# Substitutions in a minibinder against PrgN

The target is PrgN, a type III secretion system protein from Enterococcus.

Target sequence: MRIKTFVYPHPINVFVIKRLGMSVEEFCELHNYKQGTVSSWVTRNRTVRTIPCDFLYCLSLSAGLSMDRVYQDLLILEEDYLKSIDPKKKKDRI

Starting minibinder: STPLERHKEEQAKRLLRIMIRRQRREKREIRELLAGKSPATIAAAIEEAKQELIATLDRKARNYVSPARADELVAMFRAAVQ

A model of the two together, with the target as the first chain:
């Protein structure tokens, strides 16, 4: 999957777009999720620990990985995400 | 079949529909991007993109259905986009 635009760095967006190679819209269609629901999680900075278990399962099915491995991958992405939105550290990034 | 197997079969069918839609979109985008190039150049780019989608469908479908069924879905993709 070719990605032509900037990926908003939230763990859900990064995982779905970069790891799964799908748009969030396609992922939601595949798993019968409402895109607006997932979009609101992203814009309101929902933490990885609060992601619904069902959504984590959907990620694991699409990735071909265990839920444990997906959760670990998401926690790593969250660490990077939190650094990217830290006001003190944003000034040092290009 | 079990309820879980039926659920996964429905997800695999949705995946197939998504891949066909991607191919149609990528075909249009390639024709726009390479407007003015030879028909052979455009056809080669479309074929390369199609092979990438086939590899993706083959890999992802196996998360939902048997290898034999995944092969059938790939065949259906090829027929739909030829």
């Amino acid at each position: 999957m070719r990605i032509k635009t900037f990926v908003y760095p939230h763990p859900i967006n990064v995982f779905v777009i970069k790891r799964l190679g799908m748009s969030v819209e396609e992922f939601c269609e595949l798993h019968n999720y409402k895109q607006g629901t997932v979009s609101s999680w992203v814009t309101r900075n929902r933490t990885v620990r609060t992601i619904p278990c069902d959504f984590l399962y959907c990620l694991s099915l699409s990735a071909g990985l265990s839920m444990d491995r997906v959760y670990q991958d998401l926690l790593i992405l969250e660490e990077d995400y939190l650094k990217s939105i830290d006001p003190k550290k944003k000034k040092d990034r290009i | 079949s079990t309820p879980l197997e039926r659920h996964k079969e429905e997800q695999a069918k949705r995946l197939l529909r998504i891949m066909i839609r991607r191919q149609r979109r990528e075909k249009r985008e390639i024709r726009e991007l390479l407007a003015g190039k030879s028909p052979a150049t455009i056809a080669a780019a479309i074929e390369e993109a199609k092979q990438e989608l086939i590899a993706t469908l083959d890999r992802k479908a196996r998360n939902y259905v048997s290898p034999a069924r995944a092969d059938e879905l790939v065949a259906m993709f090829r027929a739909a986009v030829q």

The structures and binding effects described here are all predictions; none has been measured.

## Round 1: Ala49→Ile

Ala49 sits in the binder's second helix and makes no consistent contact with PrgN. The binder bearing Ala49→Ile is predicted to hold the target about as well as the starting design, which remains the parent, the best design so far. Isoleucine finds no lasting partner either, so its extra bulk apparently goes unused.

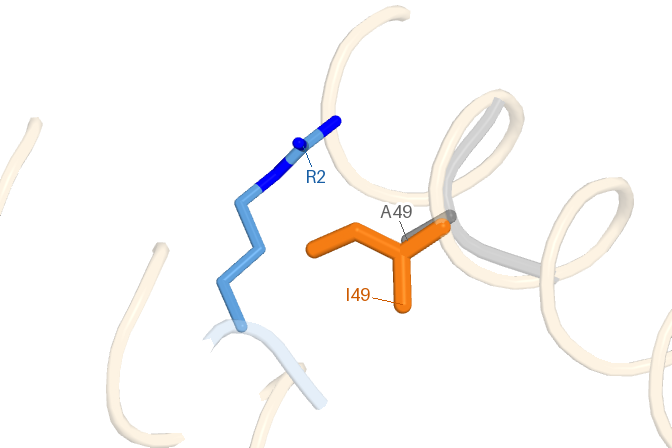
Ala49→Ile with target Arg2, showing the old side chain in gray, the new one in orange and the target in blue. The close-ups each come from a single predicted structure, whose polar contacts are dashed; the text goes by what most predictions agree on, which may be fewer bonds.

## Round 2: Ile30→Lys

Ile30, in the binder's first helix, has no regular partner on the target. The prediction for Ile30→Lys is essentially no change in binding, and the parent stays. Lysine also stays out of the interface, which probably explains why adding a charge here matters so little.

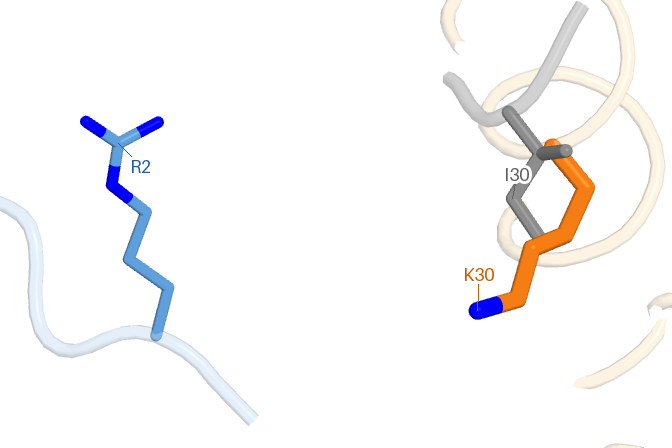
The binder's Ile30→Lys substitution, shown with target Arg2.

## Round 3: Ile18→Lys

Ile18, in the binder's first helix, rests against target Glu26, Glu29 and Leu30. The Ile18→Lys variant is predicted to be a far weaker binder than the parent and is dropped. It cannot be placed reliably on the target, so its contacts are unknown. Lysine might seem a good match for the glutamates, but the site likely needs a hydrophobic group against their aliphatic stems and the leucine.

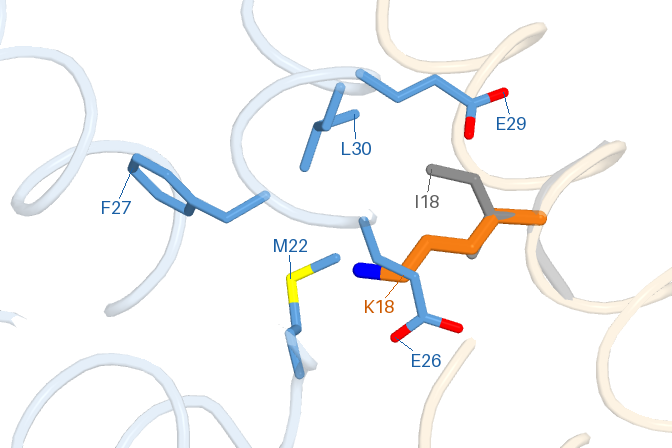
Ile18→Lys laid onto the parent's pose, with target Met22, Glu26, Phe27, Glu29 and Leu30.

## Round 4: Arg17→Asn

Next door in the binder, Arg17 forms a salt bridge with target Glu29. With Arg17→Asn, the binder is expected to stick about as well as the parent, which is retained. Asparagine makes no persistent contact. The bridge seems dispensable, perhaps because binder Arg21 also pairs with that glutamate.

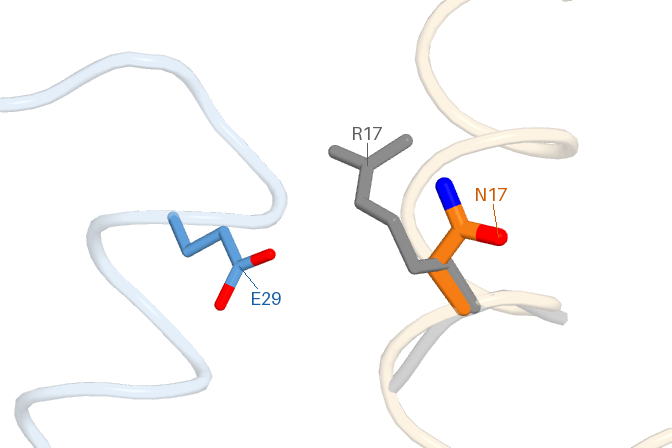
The binder's Arg17→Asn substitution, shown with target Glu29.

## Round 5: Arg14→Met

Arg14, in the binder's first helix, lies against target Leu30 and hydrogen-bonds to its backbone. The computed effect of Arg14→Met on binding is neutral, so the parent stands. Methionine contacts target Glu29 and Leu30, while the hydrogen bond and binder Arg17's salt bridge both disappear. The new packing may roughly offset those polar losses.

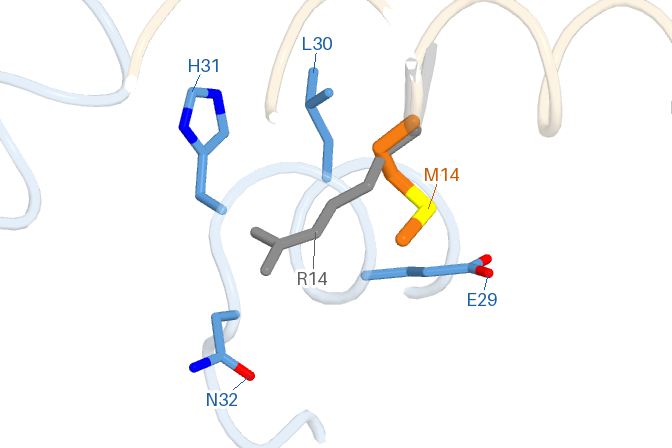
Arg14→Met with target Glu29, Leu30, His31 and Asn32.

## Round 6: Arg22→Tyr

From the first helix, binder Arg22 hydrogen-bonds to the backbone of target Gly21 and lies along target Glu26, forming a salt bridge with it. The Arg22→Tyr variant is modelled as a much weaker binder than the parent and is set aside. No trustworthy binding arrangement emerges for it. Presumably a rigid, neutral ring cannot replace a guanidinium group that serves both a carbonyl and a carboxylate.

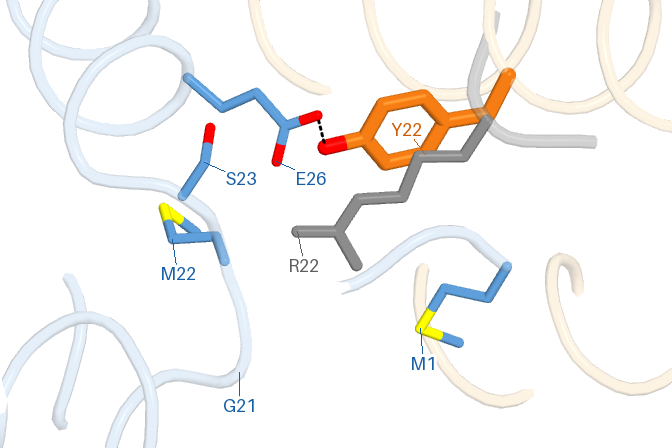
Arg22→Tyr with target Met1, Gly21, Met22, Ser23 and Glu26.

## Round 7: Gln11→Leu

Gln11, early in the binder's first helix, hydrogen-bonds to target His31. The binder bearing Gln11→Leu is predicted to grip the target better than the parent, and becomes the new parent.

Leucine settles against target Leu30 and His31, suggesting that nonpolar cover is worth more here than the hydrogen bond. The second helix's contacts shift too. Binder Asn63 meets target Gly64 and loses its hydrogen bond to the backbone of target Leu61, while binder Tyr64 gives up its packing against target His31 and Leu61.

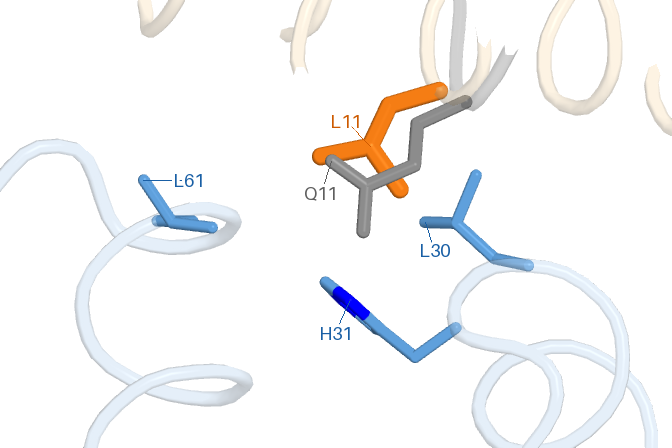
Gln11→Leu with target Leu30, His31 and Leu61.

## Round 8: Leu33→Glu

Leu33 lies late in the binder's first helix, without a stable target contact. Predicted binding shows no real change with Leu33→Glu, and the substitution is not kept. The glutamate only grazes target Arg2, probably too loosely for the opposite charges to help.

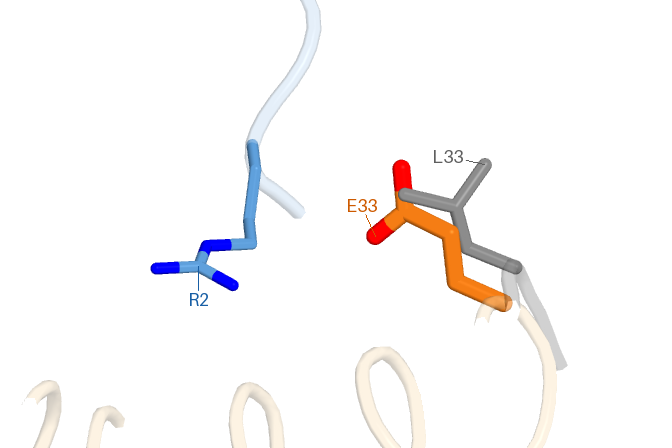
The binder's Leu33→Glu substitution, shown with target Arg2.

## Round 9: Lys60→Leu

Lys60, in the binder's second helix, donates a hydrogen bond to the backbone of target Leu20. The Lys60→Leu variant is predicted to be a far stronger binder than the parent and takes its place.

Leucine nestles against target Leu20 and Met22, hydrophobic side chains that likely suit it better than they suit a charged lysine. Its neighbors may contribute as well: binder Arg59 gains a hydrogen bond to the backbone of target Arg19, and binder Asn63 gains both packing and a backbone hydrogen bond with target Ala63.

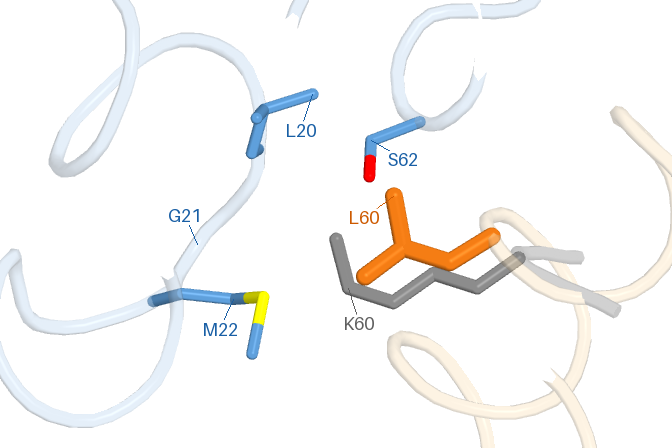
Lys60→Leu with target Leu20, Gly21, Met22 and Ser62.

## Round 10: Arg17→Tyr

In this parent, binder Arg17 still pairs with target Glu29. Carrying Arg17→Tyr, the binder is computed to hold on about as well as the parent, so arginine stays. The ring merely brushes the glutamate. With both asparagine and tyrosine tolerated, this position appears to contribute little.

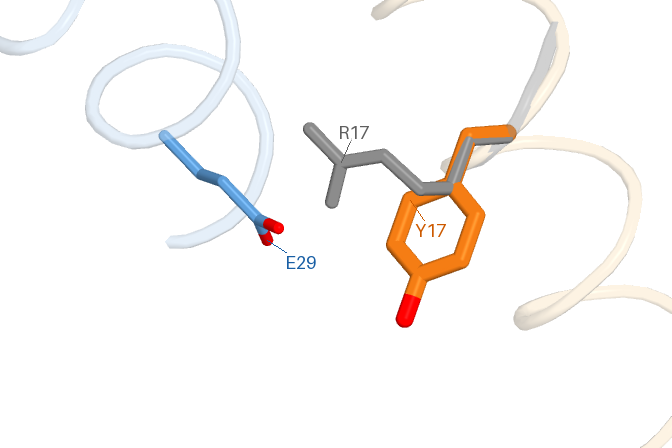
The binder's Arg17→Tyr substitution, shown with target Glu29.

## Round 11: Leu53→Asn

Leu53, in the binder's second helix, has no sustained contact with PrgN. The prediction for Leu53→Asn is a gain in binding, and the substitution is carried forward. Asparagine does not engage the target either, so the contacts do not explain the gain.

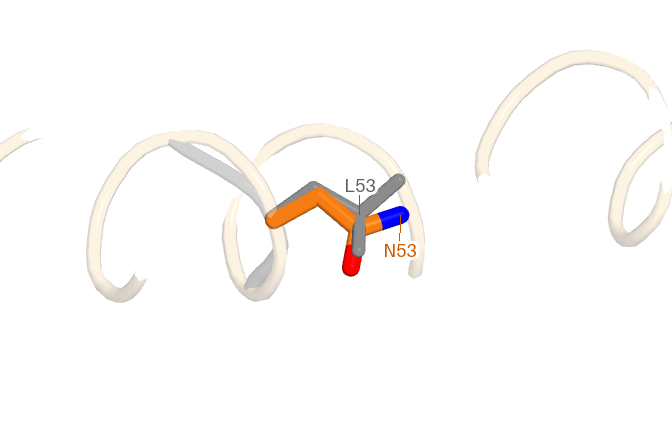
Leu53→Asn in the binder, with no target residue close enough to draw.

## Round 12: Arg22→Gln

The parent's Arg22 links the backbone of target Gly21 with the carboxylate of target Glu26. The Arg22→Gln variant is expected to bind far more weakly than the parent and is discarded. Glutamine keeps only a marginal contact with that glutamate. It can donate hydrogen bonds, but it is shorter and uncharged; together with the tyrosine result, this suggests that the site needs arginine's reach and charge.

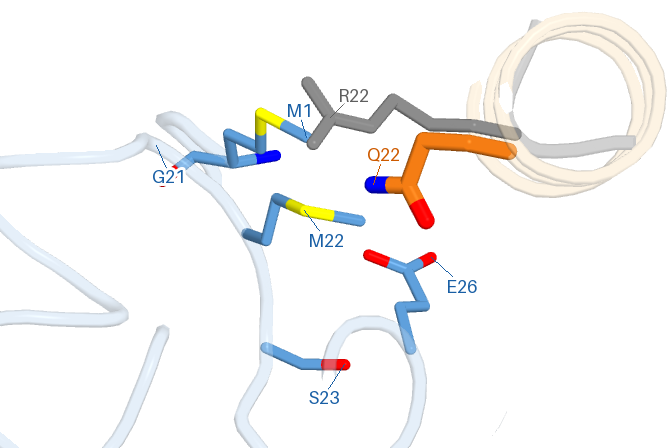
Arg22→Gln with target Met1, Gly21, Met22, Ser23 and Glu26.

## Round 13: Asn63→Val

Asn63, in the binder's second helix, hydrogen-bonds to the backbone of target Ser62 and Ala63 and sits against target Ala63 and Gly64. The binder bearing Asn63→Val is predicted to stick less well than the parent, so asparagine is kept. Valine retains only the Gly64 contact, and binder Leu60 loses touch with target Leu20. The likely cost is that valine's side chain has no polar group to offer the target backbone.

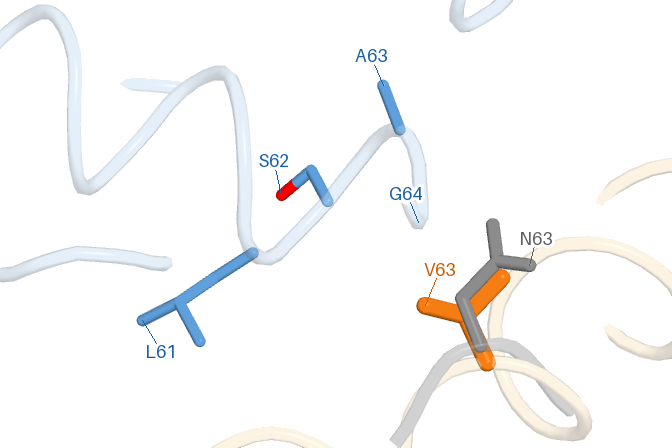
Asn63→Val with target Leu61, Ser62, Ala63 and Gly64.

## Round 14: Arg25→Lys

Arg25, in the binder's first helix, just reaches target Glu26. Computed binding is about unchanged by Arg25→Lys, and the parent carries on. Lysine preserves the charge but has no regular contact, and so faint an interaction was probably worth little.

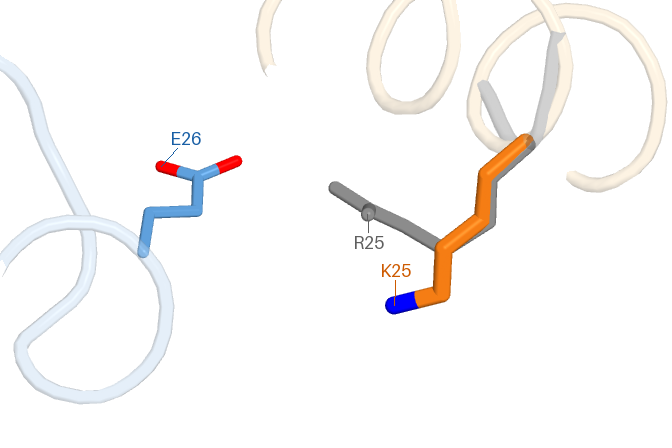
The binder's Arg25→Lys substitution, shown with target Glu26.

## Round 15: Leu60→Val

Binder Leu60 rests on target Leu20 and Met22. The Leu60→Val variant is modelled as a far weaker binder than the parent and goes no further. Valine contacts target Ser62 instead, and binder Asn63 loses its packing against target Ala63. Hydrophobicity alone seems insufficient: valine is probably too short to reach the same patch, and its β-branching is less favorable in a helix.

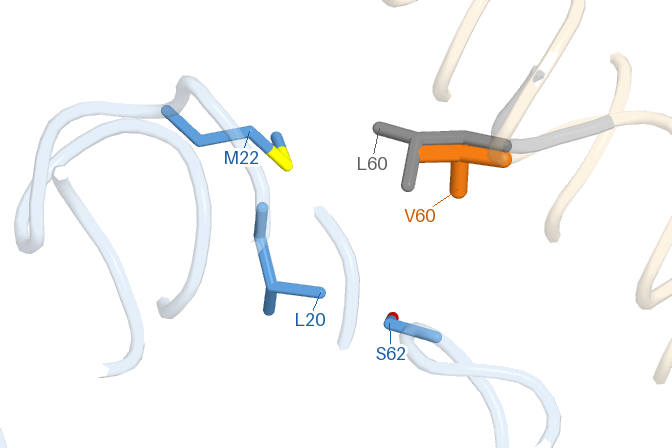
Leu60→Val with target Leu20, Met22 and Ser62.

## Round 16: Glu29→Met

The binder's own Glu29, in the first helix, has no consistent partner on PrgN. With Glu29→Met, the binder is predicted to attach about as well as the parent, which stays in place. Methionine finds no lasting contact either, as expected of a position outside the interface.

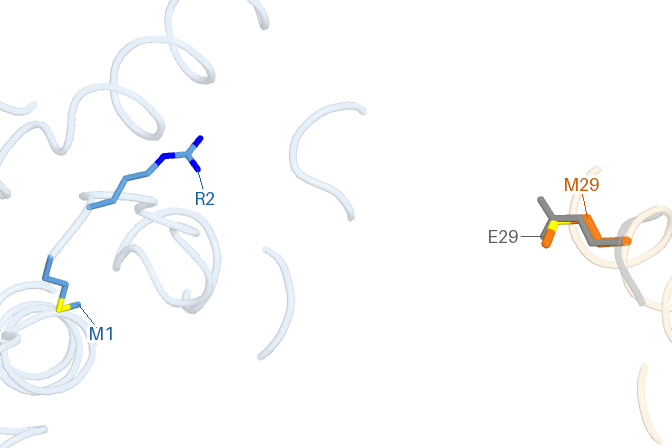
The binder's Glu29→Met substitution, shown with target Met1 and Arg2.

## Round 17: Leu11→Ser

Binder Leu11 covers target Leu30 and His31. The prediction for Leu11→Ser is a large loss of binding, so leucine remains. Serine only skims target Leu30. On the other helix, binder Leu60 loses target Leu20, and binder Asn63 loses its hydrogen bond and packing with target Ala63. Since glutamine and serine both trail leucine, a sizeable nonpolar side chain here probably helps seat both helices.

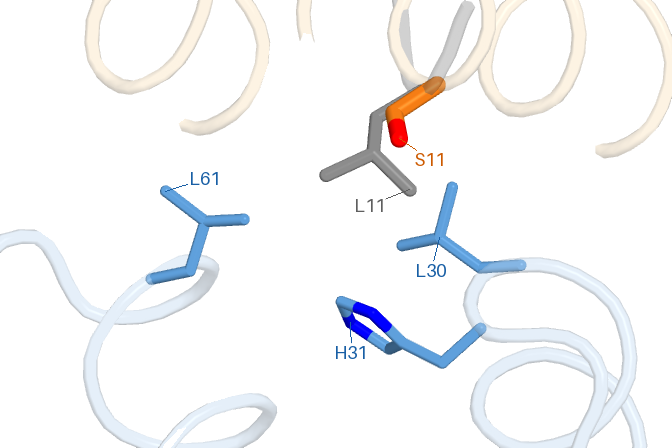
Leu11→Ser with target Leu30, His31 and Leu61.

## Round 18: Tyr64→Leu

Tyr64, in the binder's second helix, makes only glancing contact with target Leu30, Leu61 and Ser62 in this parent. The Tyr64→Leu variant is predicted to be a stronger binder than the parent and replaces it. Leucine fits against target Leu61, and farther away binder Ala49 and Glu52 come into contact with target Arg2. The smaller side chain may let the helix settle more closely onto the target.

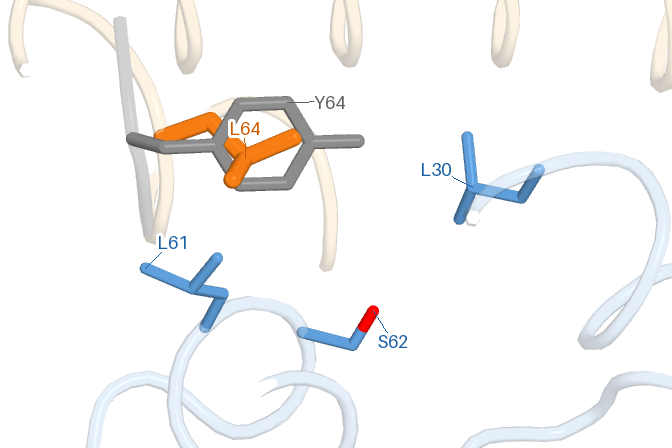
Tyr64→Leu with target Leu30, Leu61 and Ser62.

## Gln11→Leu/Leu53→Asn/Lys60→Leu/Tyr64→Leu

The best design of the series combines these four substitutions. It is predicted to bind far better than the starting design, and its interface is modelled with confidence.

Final sequence: STPLERHKEELAKRLLRIMIRRQRREKREIRELLAGKSPATIAAAIEEAKQENIATLDRLARNLVSPARADELVAMFRAAVQ

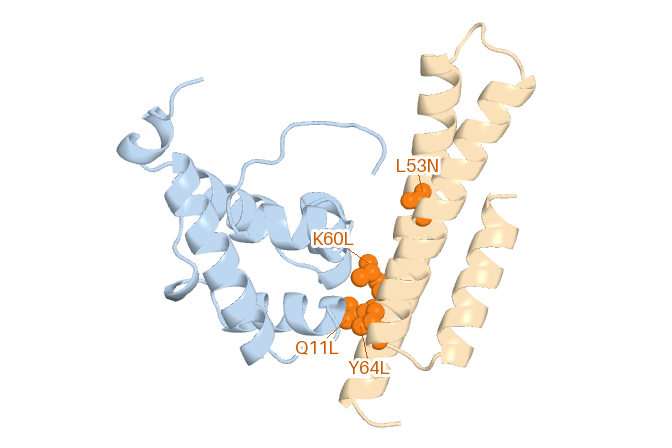
The whole complex, with PrgN in pale blue, the binder in pale orange and the side chains of Gln11→Leu/Leu53→Asn/Lys60→Leu/Tyr64→Leu as orange spheres.

## What PrgN wants from a binder

The predictions favor aliphatic side chains large enough to reach the target's nonpolar surfaces. On the first helix, binder Leu11 covers target Leu30 and His31, and binder Ile18 lies against target Glu26, Glu29 and Leu30. On the second, binder Leu60 meets target Met22 in the final model, and binder Leu64, preferred over tyrosine, meets target Leu61.

They also favor two polar residues that engage the target's backbone. Binder Arg22 ties target Gly21 to target Glu26, and binder Asn63 hydrogen-bonds to target Ser62 and Ala63. Binder Arg21, Glu52 and Arg59 add polar contacts, though no substitution tests their worth. Asparagine is preferred over leucine at binder position 53, for reasons the interface does not reveal.

The substitutions tried at binder positions 14, 17, 25, 29, 30, 33 and 49 make little predicted difference, even where a salt bridge is lost. What the predictions argue against in the binder is a polar residue at 11, lysine at 18, lysine or the short valine at 60, a neutral replacement for Arg22, and giving up the hydrogen bonds of Asn63.